The target is a bacterial alpha-D-phosphohexomutase alpha/beta/alpha domain-containing protein.

Target sequence: MYEKSLKTAKCWLTSPYDKITQEKVKSLIEKGGEELIESFYKELDFGTGGIRGIMGVGPNRINKYTIGKATQGLANTLISVYEGKDISVAIAYDCRNNSNKLALNVAEVLTANGIKAYLFNSLRPTPELSFAVRELGCKGGVVITASHNPKEYNGFKVYGADGSSNSKPF

Starting minibinder: QVRLSLQYLWELMMYANPEQVKKIRPIVKDFYKKREAILAEPADSKEDEDKQEARLIKLRDESYKKIEEVLAQQ

This is the structural model for those sequences.
């Protein structure tokens, strides 16, 4: 377990990871211990309609790389199902600085895939995002939010074209 | 009505490289084309509706298998 976590962490010491991420990972490797293992021993698990975890570096943490991977997977899915170029996604986030930066990263990944992104302010996700998805004709929605305490958590929640927060068949 | 699951496709697509995505897209297209054909057939009884649903489930499961086979290849 420790050796596998260390091997994975060393992959995070180079491109494409940014310098701040690399320095944080280097510090974790130097300290070692449970935090290194917990950050790198696995990838984040899927829950109903999304991903949730502790913010930090590594594949088992919420960061721009794990959110980016989840967003790329969503982009691949939407492109495969809707074929057309008229795909849009509505994006909401809470008022935290980290949430807005992660939401911007979601928008950047989507637009890089040719998907229009409607990036909204921090709002309650269920009624307002669901309404926006339906009214704008979006094929999906994303919310970046800390859905519970403790404060170190964040998440990536996906909504279908009907505005439901549950995973629905296309 | 039987469709491909958003959650399941998303989970699969997180692990697809661009070449695998190119191979998966026609599988998804084929599923929805065939689904439309099945749903266009008359279903005048509950028995007809049940048979139609069974055909859709088989089609969905076959489509998932094809997608999973693409992802198993390196």
């Amino acid at each position: 377990m420790y050796e596998k976590s260390l091997k994975t962490a060393k992959c995070w010491l180079t491109s494409p990871y940014d310098k701040i991420t690399q320095e944080k990972v280097k510090s974790l490797i130097e300290k070692g211990g449970e935090e290194l293992i917990e950050s790198f021993y696995k990838e984040l698990d899927f829950g109903t309609g999304g991903i949730r975890g502790i913010m930090g570096v590594g594949p088992n943490r919420i960061n721009k790389y794990t959110i980016g991977k989840a967003t790329q997977g969503l982009a691949n899915t939407l492109i495969s199902v809707y074929e057309g170029k008229d795909i849009s996604v509505a994006i909401a986030y809470d008022c935290r600085n980290n949430s807005n930066k992660l939401a911007l990263n979601v928008a950047e990944v989507l637009t890089a895939n040719g998907i229009k992104a409607y990036l909204f302010n921090s709002l309650r996700p269920t009624p307002e995002l669901s309404f926006a998805v339906r009214e704008l004709g979006c094929k999906g929605g994303v919310v970046i939010t800390a859905s519970h305490n403790p404060k170190e958590y964040n998440g990536f929640k996906v909504y279908g074209a009907d505005g439901s927060s549950n995973s629905k068949p296309f | 009505q039987v469709r491909l699951s958003l959650q399941y496709l998303w989970e699969l697509m997180m692990y697809a490289n661009p070449e695998q995505v190119k191979k998966i897209r026609p599988i998804v297209k084929d599923f929805y084309k065939k689904r439309e054909a099945i749903l266009a057939e008359p279903a005048d009884s509950k028995e007809d509706e049940d048979k139609q649903e069974a055909r859709l489930i088989k089609l969905r499961d076959e489509s998932y298998k094809k997608i999973e086979e693409v992802l198993a290849q390196q």

All structures and binding outcomes here are computer predictions, not measurements.

What happens when the starting binder, our first baseline, takes E11I, Y15Q and Y32V together?

Prediction: Binding is weaker, and the baseline stays. The binder's Ile11 still lies against target Phe46, but Gln15 loses Tyr15's hydrogen bond to target Glu43 and its packing on Lys69. Binder Tyr32 rested on target Val81 and Phe170 and hydrogen-bonded to the latter's backbone, whereas Val32 only grazes Val81. Losing the reach of both tyrosines is a plausible cause.

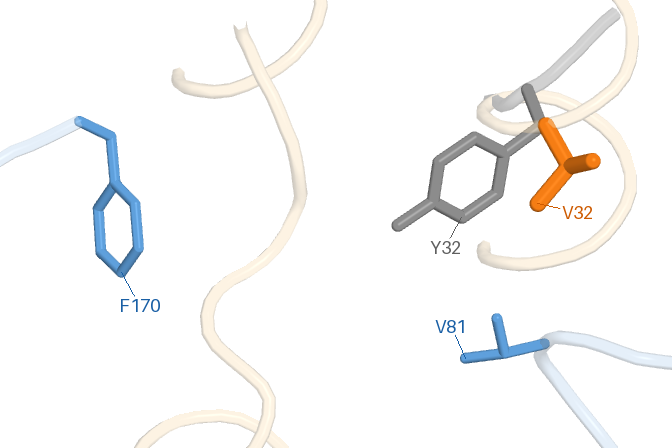
Y32V beside target Val81 and Phe170, with the old side chain gray, the new one orange and target residues blue. These views use one predicted model apiece and draw its polar contacts as dashes; the description keeps to bonds found in a majority of the models.

How does the binder respond to L9Y, in its first helix?

Prediction: This edit is expected to hurt badly and is dropped. The binder's Leu9 packs against target Thr77 and Phe170. With tyrosine there, no reliable bound arrangement emerges, so there are no new contacts to inspect. A larger, rigid ring with a polar tip may not fit the space leucine fills.

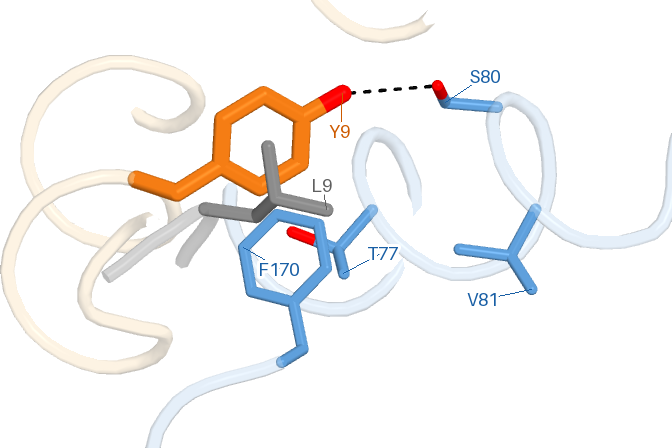
L9Y with target Thr77, Ser80, Val81 and Phe170.

What do L4V, in the opening loop, and E11P, in the first helix, do as a pair?

Prediction: Binding is much weaker, so neither is kept. Binder Leu4 made a backbone hydrogen bond with target Phe170, and Glu11 lay against target Phe46. Neither replacement holds a lasting contact. The binder shifts, and its Arg3 and Leu6 also lose their packing on Phe170. Proline lacks the backbone NH that a helix needs, which makes it a suspect, though its effect is not isolated.

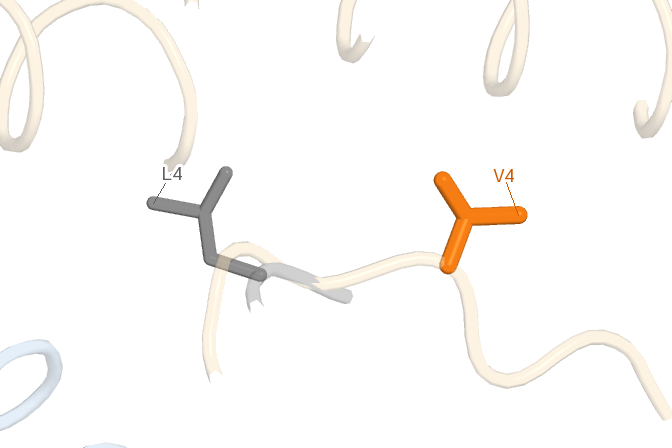
L4V, with the earlier binder laid onto the new pose and no target residue near enough to draw.

And if R3W is combined with E11D?

Prediction: The pair is expected to hurt severely and is discarded. In the baseline, binder Arg3 lies along target Pro169 and Phe170 and hydrogen-bonds to the Phe170 backbone, while Glu11 touches target Phe46. The variant finds no dependable pose. Tryptophan's bulk or aspartate's shorter reach and poorer fit to helices could each be responsible.

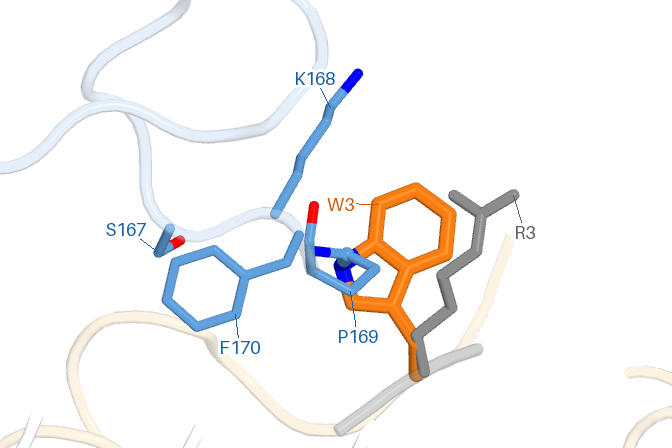
R3W with target Ser167, Lys168, Pro169 and Phe170.

What comes of E11Q together with E49R, in the third helix?

Prediction: Binding is stronger, and this variant becomes the baseline. Binder Gln11 packs on target Phe46 just as glutamate did, and binder position 49 has no regular contact before or after. The binder's Gln7 even loses a hydrogen bond to the backbone of target Gly47, so contacts do not explain the gain. Both edits remove negative charge, which may suit a target with acidic residues such as Glu43 and Glu83.

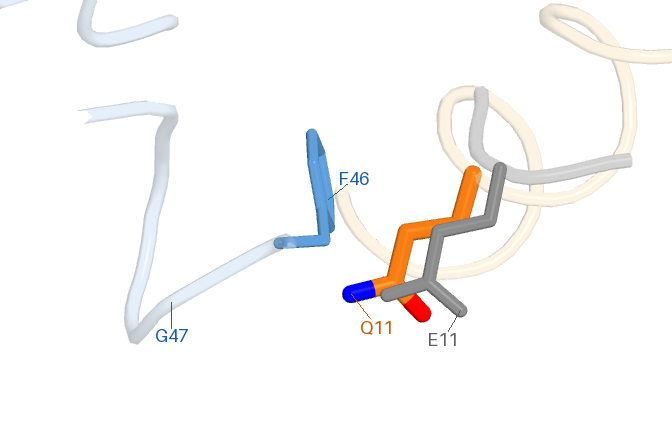
E11Q with target Phe46 and Gly47.

How do V28Y and K29R, neighbours in the second helix, fare?

Prediction: Binding weakens sharply, and the baseline holds. Binder Arg29 forms a salt bridge with target Glu83, which Lys29 only brushed. But Tyr28 keeps just the Val81 part of Val28's packing on target Ser80 and Val81. Binder Leu9 also leaves target Thr77, and Tyr32 leaves Val81. The big ring may be prying apart a close fit.

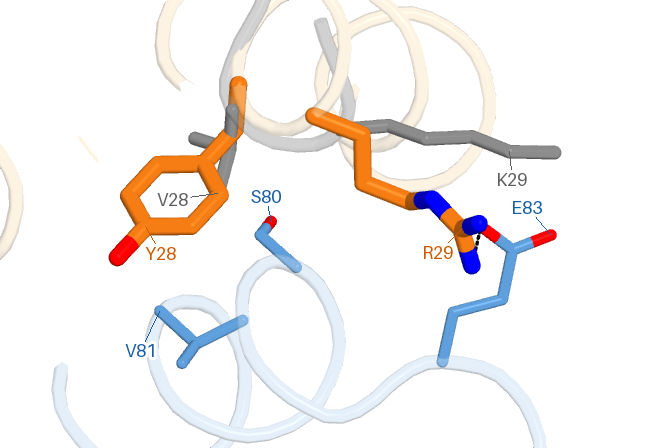
V28Y and K29R with target Ser80, Val81 and Glu83.

What does M13N, in the first helix, do alone?

Prediction: It is expected to hurt a great deal and is not adopted. Binder Met13 lies across Gly73, Asn76 and Thr77 on a target helix. Asn13 still touches Gly73 and Asn76, and adds a hydrogen bond to Thr77 and another from its backbone to Asn76. These bonds apparently cannot replace methionine's long nonpolar surface, perhaps because a polar group must give up water to make them.

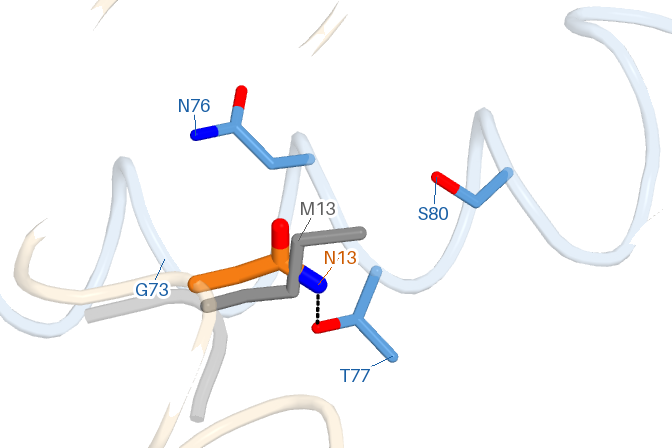
M13N with target Gly73, Asn76, Thr77 and Ser80.

What follows from S5A, L6P and Q7E, where the first helix begins?

Prediction: Binding is far weaker, and all three are left behind. Binder Ser5 hardly meets the target, but Leu6 packs on the target strand at Val158 and Tyr159, while Gln7 touches target Gly49 and hydrogen-bonds to the Val158 backbone. The variant has no trustworthy pose. Proline removes leucine's reach, and glutamate cannot donate a hydrogen bond as glutamine does, so either could contribute.

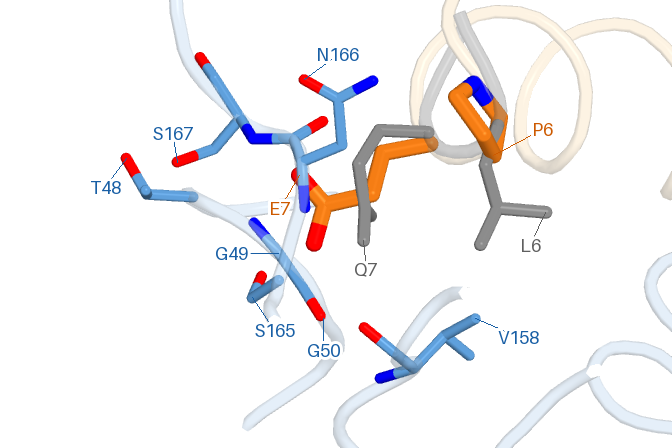
Q7E and L6P, laid onto the earlier pose, with target Thr48, Gly49, Gly50, Val158, Ser165, Asn166 and Ser167.

Where does M13S lead when paired with Y64H, in the third helix?

Prediction: Binding is much weaker, leaving the baseline in place. Binder Ser13 hydrogen-bonds to target Thr77 and, through its backbone, to Asn76, but of methionine's packing only that on Gly73 survives. Binder position 64 stays clear of the target with either residue. The resemblance to M13N points to the lost methionine, although His64 could affect the fold.

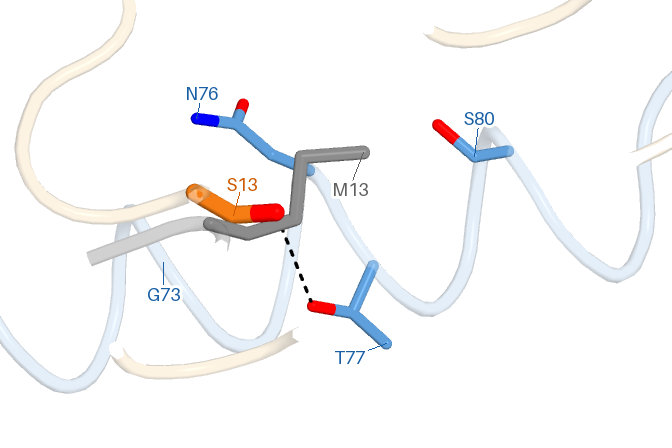
M13S with target Gly73, Asn76, Thr77 and Ser80.

What about M14V, one step along the first helix?

Prediction: This edit is expected to help, and it joins the baseline. Binder Met14 packed on target Phe46 and Ala70, and Val14 packs on Phe46 and Lys69. The binder's Trp10 also gains contact with target Gly49. Valine preserves the nonpolar contact with the phenylalanine ring and may let the helix settle a little differently. Since it is the only edit, it earns the credit.

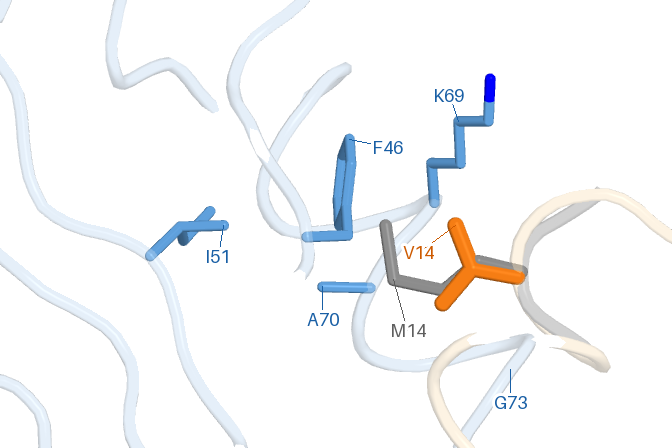
M14V with target Phe46, Ile51, Lys69, Ala70 and Gly73.

How does the binder fare with W10V in the first helix and R25H in the second?

Prediction: Binding is about the same, so the baseline is retained. Binder Trp10 fills a broad pocket that includes target Phe46, Ala70, Gly73, Leu74, Phe156 and Val158, and hydrogen-bonds to the Ala70 backbone. Val10 reaches only Leu74, Thr77 and Val158. Meanwhile binder His25 adds a hydrogen bond to target Ser80, which Arg25 simply rested on, and Lys29 gains a salt bridge with target Glu83. These gains may offset the loss, or the tryptophan may matter less than its size suggests.

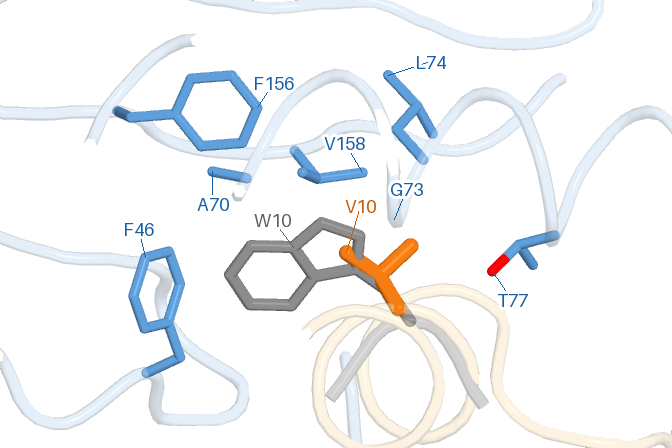
W10V with target Phe46, Ala70, Gly73, Leu74, Thr77, Phe156 and Val158.

What is the combined effect of R3G, Q11K and D50K?

Prediction: Binding strengthens, and all three pass into the baseline. Binder Arg3 had no persistent contact by this stage, and Gly3 just brushes target Pro169. Its neighbour Leu4 regains the backbone hydrogen bond with target Phe170, and Leu6 gains packing on Tyr159 and Phe170. Binder Lys11 keeps Gln11's contact with target Gly47 but not Phe46, while position 50 stays off the interface. A more flexible loop or a more positive binder could explain the gain, but the edits cannot be separated.

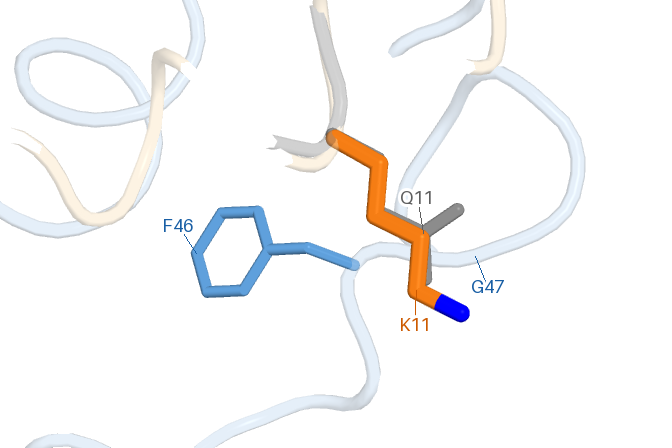
Q11K with target Phe46 and Gly47.

What happens with the more hydrophobic set Q7L, Y15F and Y32W?

Prediction: The set is expected to hurt and is not kept. Binder Leu7 packs on target Gly49 and Val158 but lacks Gln7's hydrogen bond to the Ser165 backbone. Binder Phe15 adds target Lys69 to its contact with Phe46. Binder Trp32 still rests on target Phe170 but loses Tyr32's hydrogen bond to its backbone. Extra nonpolar contact does not seem to repay the missing bonds.

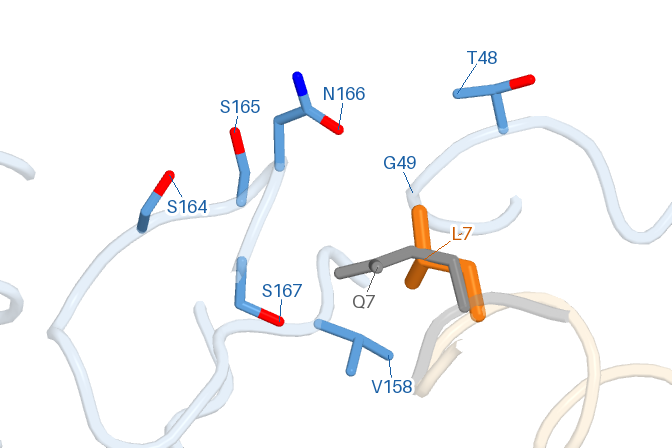
Q7L with target Thr48, Gly49, Val158, Ser164, Ser165, Asn166 and Ser167.

How does L4F, in the opening loop, compare?

Prediction: Binding is essentially unchanged, and leucine stays. Binder Leu4 and Phe4 make the same backbone-to-backbone hydrogen bond with target Phe170. The side chain takes no direct part in that bond, which probably explains why the ring adds nothing.

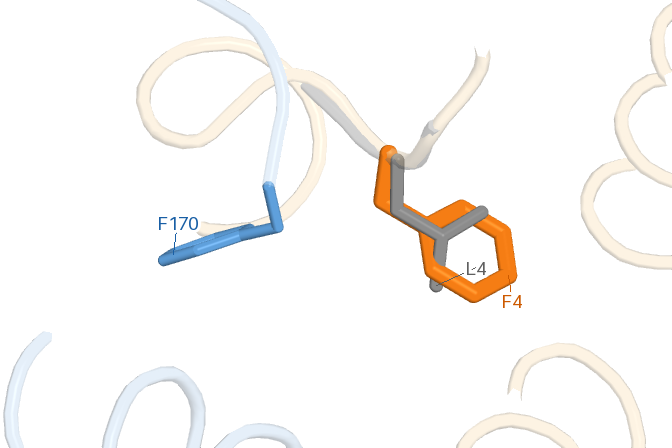
L4F with target Phe170.

What do V14Y and K29R bring together?

Prediction: Little difference in binding is expected, and neither is adopted. Binder Tyr14 keeps valine's packing on target Phe46 and Lys69, adds Ala70 and hydrogen-bonds to Glu43. Binder Arg29 turns a glancing contact with target Glu83 into a salt bridge. However, binder Leu6 leaves target Tyr159, and Gln7 and Trp10 leave Gly49, so gains and losses may cancel. The tolerance of K29R here also suggests that V28Y drove the earlier drop.

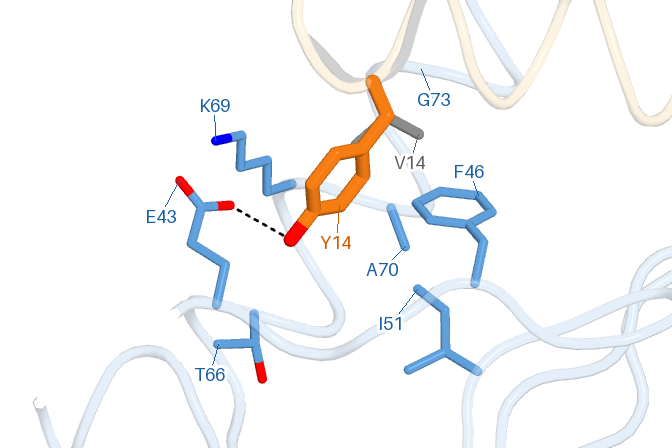
V14Y with target Glu43, Phe46, Ile51, Thr66, Lys69, Ala70 and Gly73.

What does K11T do on its own?

Prediction: Binding holds roughly level, and lysine remains. Binder Thr11 touches target Phe46, Gly47 and Thr48, where Lys11 touched only Gly47. Binder Gln7 gains a hydrogen bond to the backbone of target Val158, but the binder's contacts with Gly49 and Tyr159 go. A positive charge at this position therefore seems unnecessary.

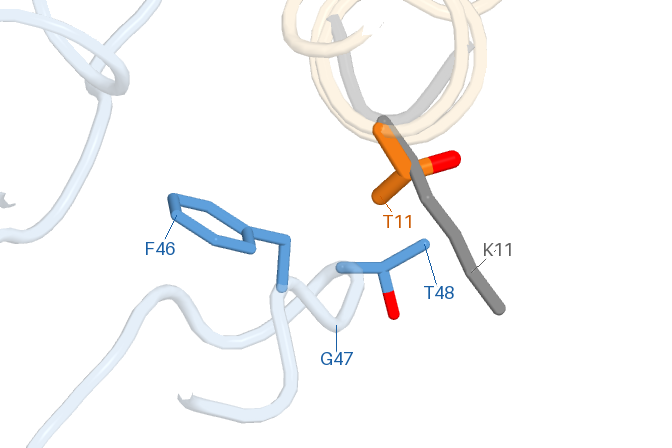
K11T with target Phe46, Gly47 and Thr48.

How do S5I, M13T and V21T play out?

Prediction: Binding is far weaker, and the baseline stands. Binder Ile5 packs on target Phe170, which Ser5 only skimmed, and Thr21 meets target Asn76 as Val21 did. Binder Thr13 trades methionine's packing on target Gly73, Asn76 and Thr77 for a hydrogen bond to Thr77. The binder shifts, and its Leu4 and Leu6 lose hold of Phe170. New salt bridges to target Glu83 and Lys168 do not rescue it. A short polar residue at position 13 is again a likely contributor.

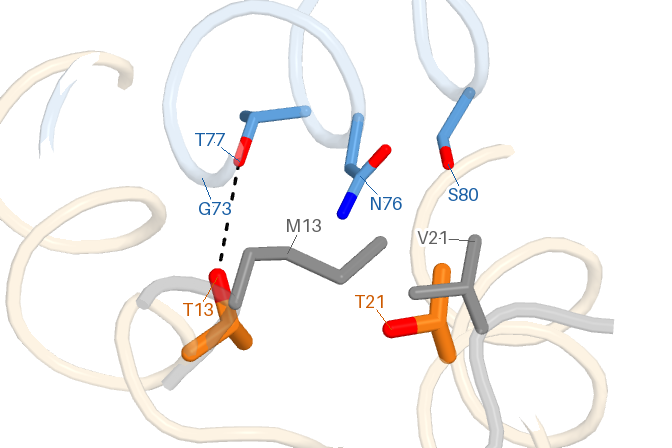
M13T and V21T with target Gly73, Asn76, Thr77 and Ser80.

The best design overall carries R3G, E11K, M14V, E49R and D50K relative to the start. Its predicted binding is much stronger, and its interface is modelled with confidence.

Final sequence: QVGLSLQYLWKLMVYANPEQVKKIRPIVKDFYKKREAILAEPADSKEDRKKQEARLIKLRDESYKKIEEVLAQQ

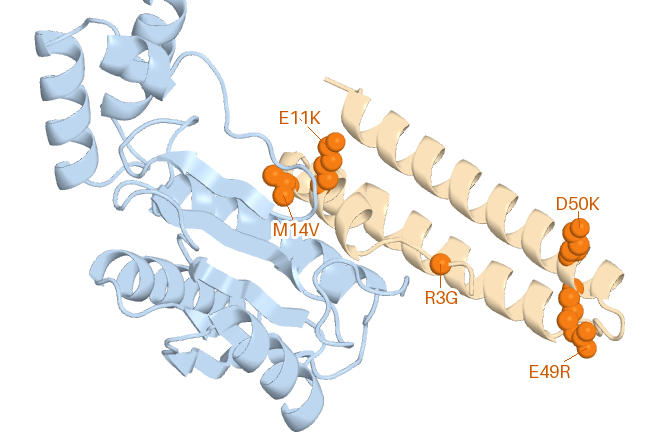
The whole final complex, with the target pale blue, the binder pale orange and the side chains that differ from the start as orange spheres.

For this target, the predictions favor a first helix with a well-fitted nonpolar face: binder Leu6 on target Val158, Tyr159 and Phe170, Leu9 on Thr77, Met13 across Gly73, Asn76 and Thr77, and Val14 on Phe46 and Lys69. Binder Trp10 fills the broadest pocket, although valine is tolerated there alongside R25H. In the second helix, they favor compact Val28 against target Ser80 and Val81.

They also favor keeping hydrogen bonds to the target's backbone, from binder Gln7 to Ser165 and from binder Tyr32 and the Leu4 backbone to Phe170. Binder position 11 accepts lysine or threonine, and both sets of edits that removed acidic residues in the third helix are expected to help.

The changes to avoid are short polar residues at binder position 13 and tyrosine at position 9. Tyrosine at 28 and proline at 6 or 11 also look risky, though they appear only in combinations. Added hydrogen bonds and salt bridges do not make up for lost nonpolar packing at position 13 or around position 28 in these models.